Q: The target is a bacterial CoA-binding protein, with this sequence: MTTQEILTKYNTIAVFGMSGNPTKAAYEVPEFMMKNGYKIIPINLVEKEILGKEVYHSIMEVPDKIEILDVFRPSQEALDVVKQAIERKKAKGDIDVIWLQLGIYNDEAKELAEQNGIEFVQNKCLKIEYNSQIKD

The starting binder is a nanobody, numbered sequentially along its chain: QVQLVQSGGGLVQAGGSLRLSCAASVRISSIDVVGWYRQAPGKQRELVADIQSDGRIFYADSGKGRFTISRDNAKNTVYLQMNRLKPEDTAVYYCHAVTFGGGLHDAWGQGTQVTVSS

A: Every structure and outcome here comes from computation, and none reflects a measured affinity.

Q: What does F to W at position 58, in the binder's CDR2, do?

A: It is predicted to weaken binding. Like phenylalanine, tryptophan lies against the target's Y105 and N123, but the binder's Q52 loses its close fit with target G103, and its L104 loses contact with target I128. The larger ring may shift the binder slightly. The starting design remains the running best.

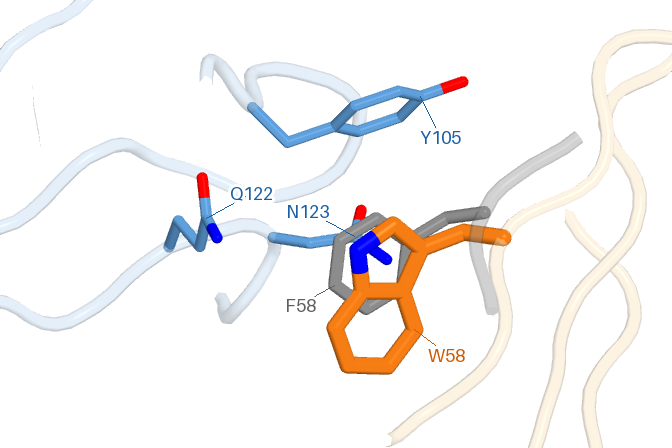
F to W at position 58 near Y105, Q122 and N123, with the old side chain in gray, the new one in orange and target residues in blue. The close-ups each come from a single predicted structure, whose polar contacts are dashed; the text follows the consensus of the predictions, so the two can differ.

Q: How about D to S at position 50, also in CDR2?

A: Computed binding goes down sharply. The binder's D50 hydrogen-bonds to N123 on a target strand, whereas the serine candidate has no reliable placement. In these surroundings, a shorter side chain may struggle to maintain that link.

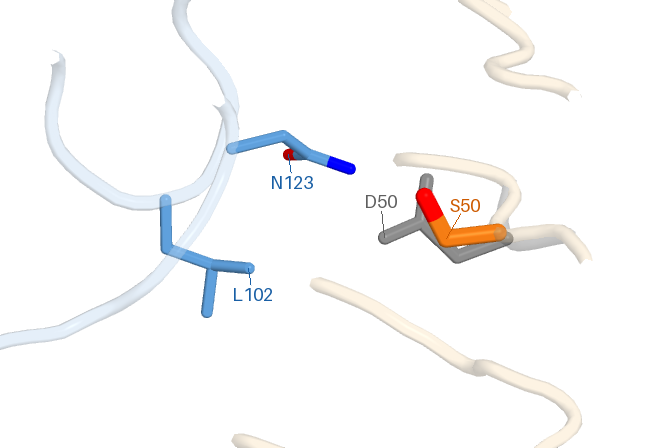
D to S at position 50, laid onto the earlier design's pose, with target L102 and N123.

Q: And D to L at position 50?

A: This candidate is predicted to bind far worse, and its position on the target is uncertain. Leucine is similar in size to aspartate but cannot hydrogen-bond through its side chain, so it would presumably leave the target's N123 without a polar partner.

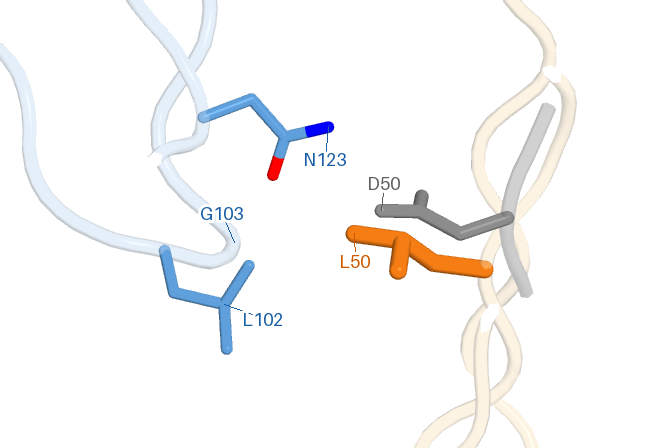
D to L at position 50, with target L102, G103 and N123.

Q: What happens with Q to Y at position 52, in CDR2?

A: The edit is predicted to be strongly deleterious. The binder's Q52 rests against G103 in a target loop and hydrogen-bonds to its backbone. Tyrosine may be unable to place its polar tip as glutamine does, though no dependable complex emerges to show this.

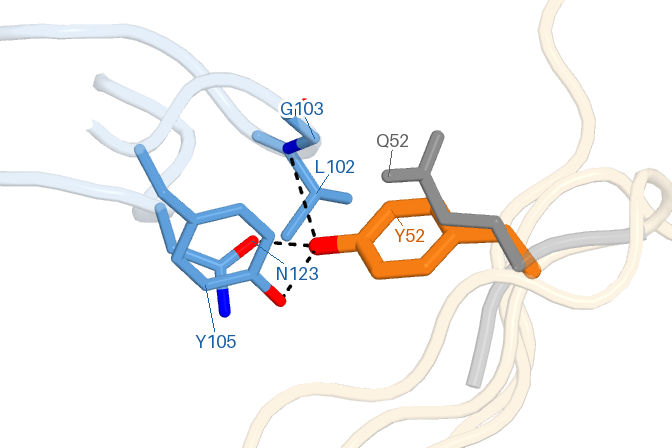
Q to Y at position 52, with target L102, G103, Y105 and N123.

Q: What about Q to S at that position?

A: Again, computed binding goes down a long way, with no settled arrangement of the two proteins. Serine is probably too short either to reach the backbone of target G103 or to cover the surface that glutamine covers.

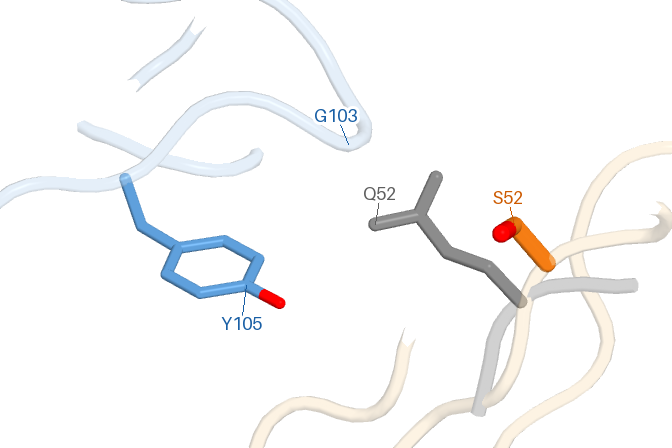
Q to S at position 52, with target G103 and Y105.

Q: In CDR3, how does V to L at position 98 fare?

A: It is predicted to weaken binding greatly. The binder's V98 nestles against the target's L102 and I128, a nonpolar patch formed by a loop and a helix. Leucine has suitable chemistry, so its extra length may be the difficulty, although the candidate cannot be placed with confidence.

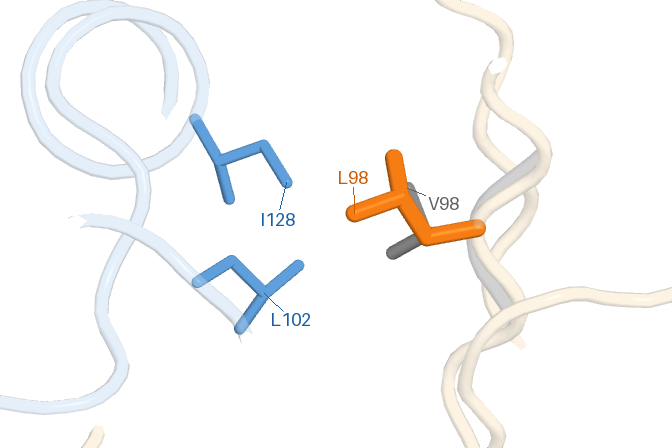
V to L at position 98, with target L102 and I128.

Q: What follows from H to E at position 96, in CDR3?

A: Much worse binding is predicted, with no trustworthy docking. The binder's H96 leans on target I128. Glutamate would replace a flat ring with a negative charge, which is likely to be costly beside that hydrocarbon side chain.

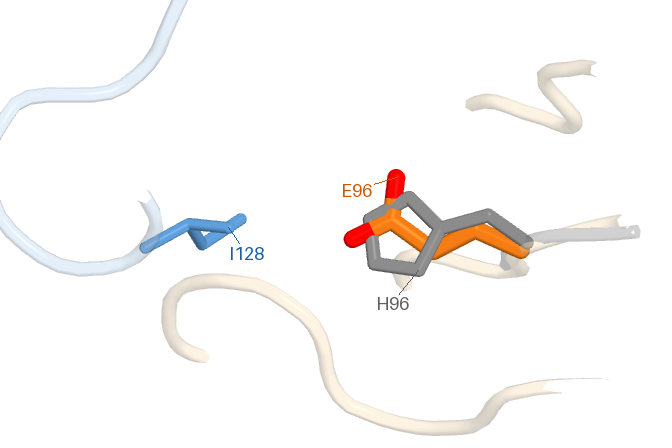
H to E at position 96, laid onto the earlier design's pose, with target I128.

Q: And D to R at position 106, in the same loop?

A: Computed binding goes down steeply. The binder's D106 also touches target I128. Arginine reverses the charge and adds length, and without a reliable model of the complex, those effects cannot be separated. The starting design is still the running best.

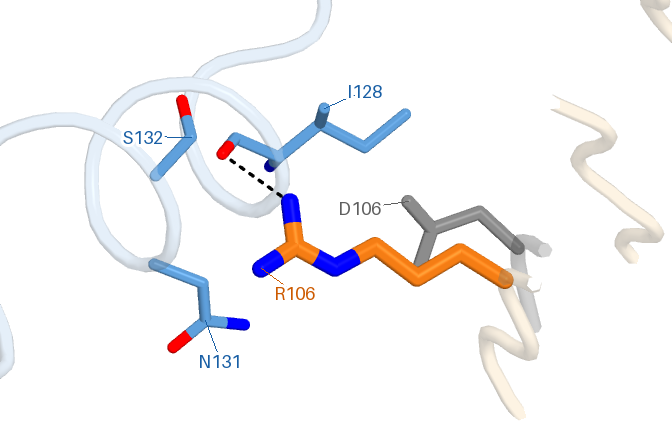
D to R at position 106, with target I128, N131 and S132.

Q: What does Q to F at position 52 do?

A: It is predicted to strengthen binding. Phenylalanine gives up the hydrogen bond to the backbone of target G103, but stays against that residue and also reaches Y105. Elsewhere, the binder's framework residue Q44 gains contact with target T2. This candidate becomes the running best.

Glycine leaves room for a flat ring to approach, and the neighbouring tyrosine offers an aromatic partner, which plausibly outweighs the lost bond. The earlier tyrosine edit differs only by a hydroxyl, so that group may be hard to accommodate here.

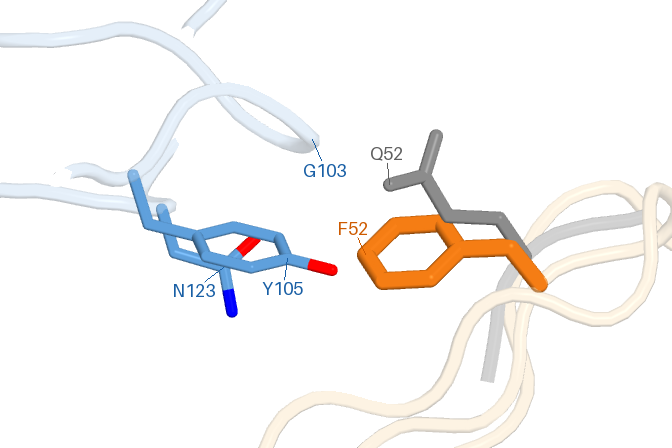
Q to F at position 52, with target G103, Y105 and N123.

Q: With F52 in place, how about I to T at position 57, in CDR2?

A: The candidate is predicted to bind worse. In the running best, I57 only grazes target Y105, while T57 forms a hydrogen bond to it through the binder's backbone. That apparent gain does not explain the outcome, and I57 stays.

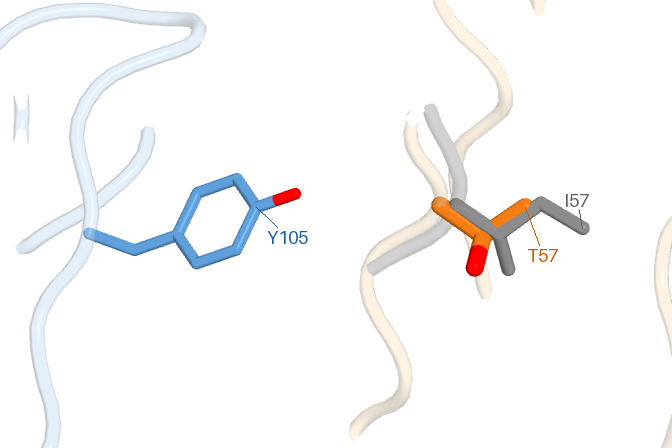
I to T at position 57, with target Y105.

Q: What about V to L at position 33, in CDR1?

A: This edit is predicted to be highly deleterious. The binder's V33 sits against target L102, and with leucine no convincing complex forms in the prediction. The space may be too tight for a larger side chain.

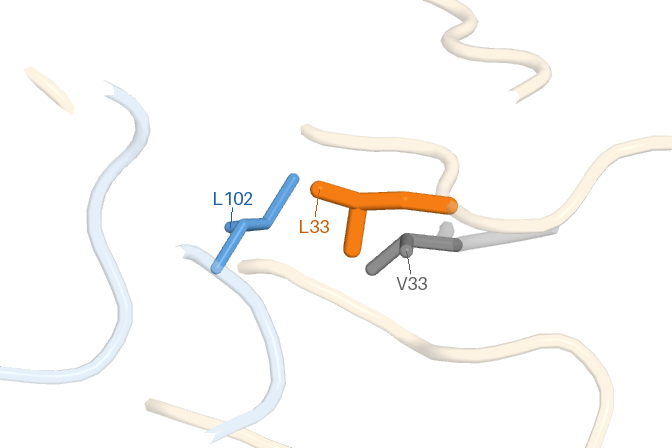
V to L at position 33, with target L102.

Q: How does L to Y at position 104, in CDR3, turn out?

A: Computed binding goes down by a wide margin. The binder's L104 touches target I128, while its backbone hydrogen-bonds to E28 on another helix. A bulky, polar-tipped ring could disturb both contacts, but the candidate's placement is too uncertain to tell.

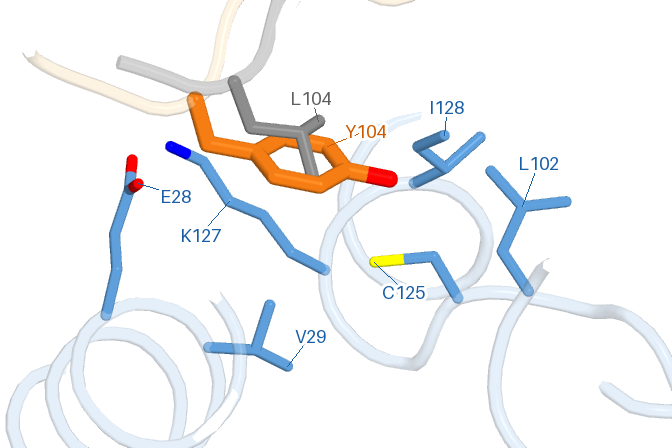
L to Y at position 104, with target E28, V29, L102, C125, K127 and I128.

Q: And D to Y at position 50?

A: It is predicted to weaken binding severely, leaving no credible bound arrangement. Tyrosine can form hydrogen bonds, but its hydroxyl lies at the end of a large ring and would probably overshoot target N123, which the binder's D50 reaches at short range.

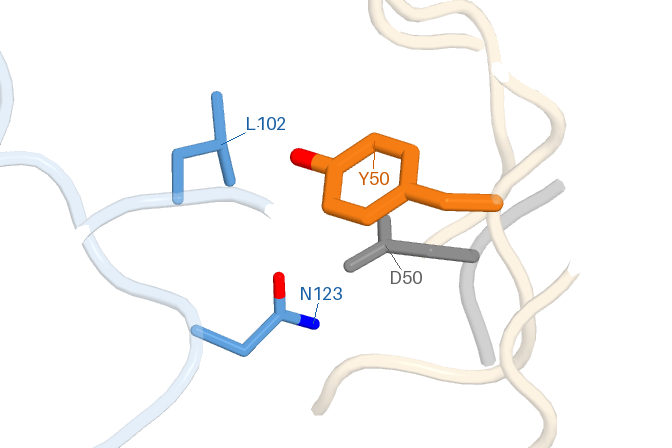
D to Y at position 50, with target L102 and N123.

Q: What does D to S at position 50 do now that the binder carries F52?

A: This time computed binding goes up. Serine keeps the hydrogen bond to target N123, and the binder's Q44 gains hydrogen bonds to T2 and T3, along with contact with Q133. The candidate, carrying S50 and F52, is the new running best.

The same edit is predicted to be strongly deleterious beside Q52, so its effect depends on position 52. Perhaps F52 steadies CDR2 enough for a smaller, uncharged partner to serve N123.

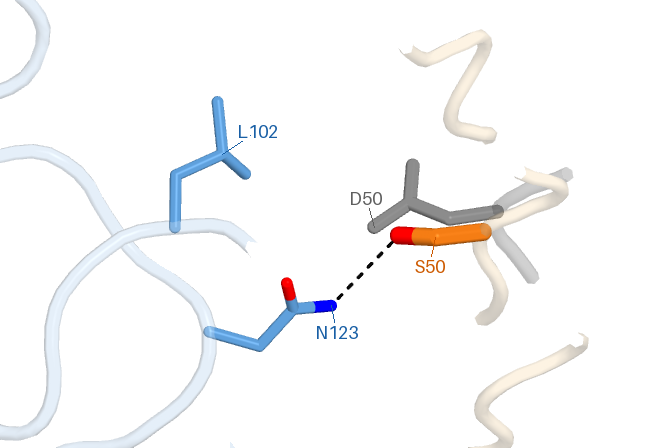
D to S at position 50, with target L102 and N123.

Q: How about V to I at position 33?

A: Worse binding is predicted. Isoleucine still meets target L102, but the binder's F100 trades its contact with L102 for one with A25. The binder's V98 also loses target I128, and Q44 loses its hydrogen bond to T2. As with leucine, an added carbon seems to crowd this spot, so V33 stays.

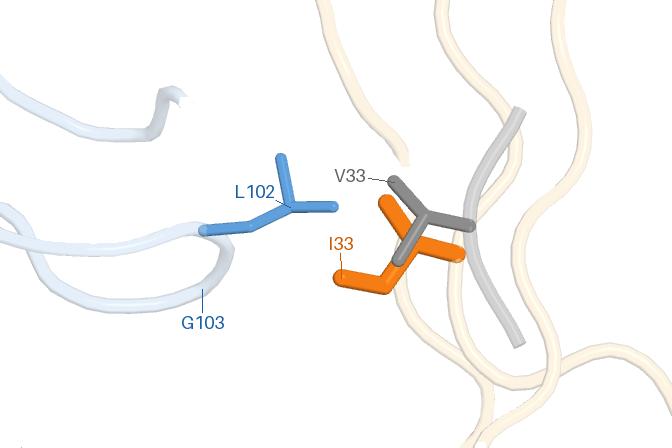
V to I at position 33, with target L102 and G103.

Q: What does F to W at position 58 do alongside S50 and F52?

A: Here it is predicted to be beneficial. F58 touches the target's Y105, Q122 and N123, and W58 keeps Y105 and N123 while giving up Q122. Farther away, the binder's Q44 gains a hydrogen bond to the backbone of target Q4. This candidate takes over as the running best.

Tryptophan has the same partners as it does in the starting background, so those contacts do not explain the reversal. The edits at 50 and 52 may let the binder seat the larger ring without sacrificing contacts elsewhere.

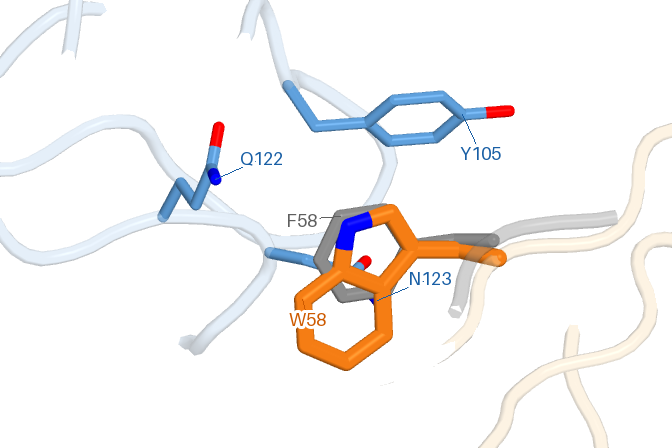
F to W at position 58, with target Y105, Q122 and N123.

Q: And F to L at position 52?

A: The candidate is predicted to bind much worse. Leucine still touches target G103 but loses Y105. The binder's I57 gains a backbone hydrogen bond to Y105, while R56 and Q44 lose theirs to the backbones of target G103 and Q4, respectively. Being nonpolar appears insufficient, and the ring's shape and reach probably matter. F52 stays.

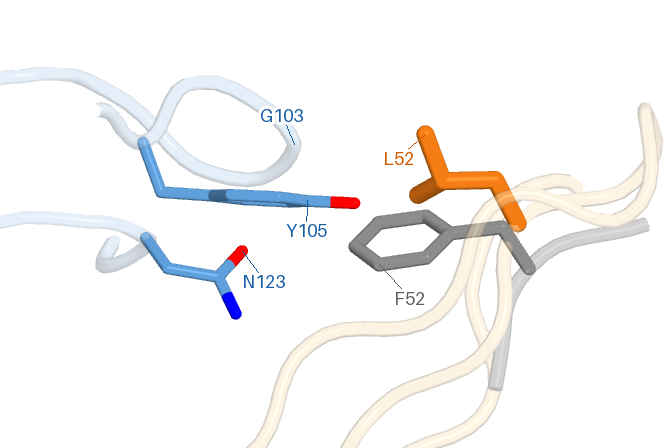
F to L at position 52, with target G103, Y105 and N123.

Q: Which design is best overall?

A: The one with D to S at position 50, Q to F at position 52 and F to W at position 58, all in CDR2. It has a confidently modelled interface and is predicted to bind far better than the start.

Its sequence is: QVQLVQSGGGLVQAGGSLRLSCAASVRISSIDVVGWYRQAPGKQRELVASIFSDGRIWYADSGKGRFTISRDNAKNTVYLQMNRLKPEDTAVYYCHAVTFGGGLHDAWGQGTQVTVSS

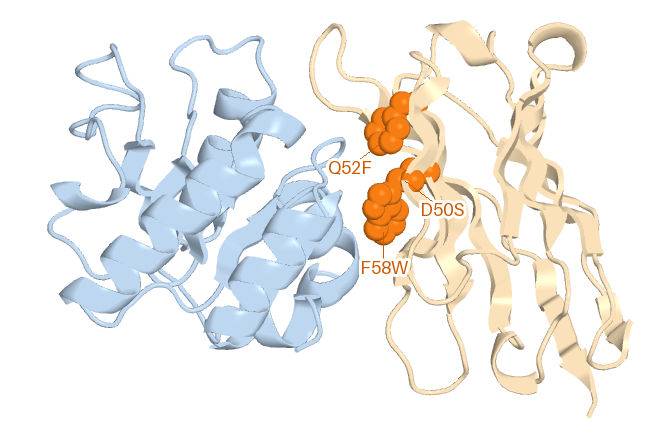
The whole final complex, with the target in pale blue, the binder in pale orange and side chains that differ from the start as orange spheres.

Q: What does this target want from a binder?

A: In CDR2, the predictions favor aromatic side chains around the target's Y105: F52, which also covers G103, and W58, which also meets N123. Position 50 needs a small hydrogen-bonding partner for N123. These preferences are linked, since serine is favored only with F52 present, and tryptophan only in the design carrying both.

At the target's L102 and I128, the predictions favor keeping the existing fit. The binder's V33, V98 and F100 supply nonpolar contact with L102, while H96, V98, L104 and D106 surround I128.

Other modelled contacts, untested by edits, extend the interface. The binder's Q44 engages target T2, T3, Q4 and Q133, and its R45 backbone bonds to Q133. Its L47 lies against N123 and K124, R56 bonds to the G103 backbone, and K64 forms a salt bridge with D107.

The predictions argue against larger side chains at binder positions 33, 98 and 104, leucine or tyrosine at 50, and serine, leucine or tyrosine at 52. They also disfavor threonine at 57, glutamate at 96 and arginine at 106.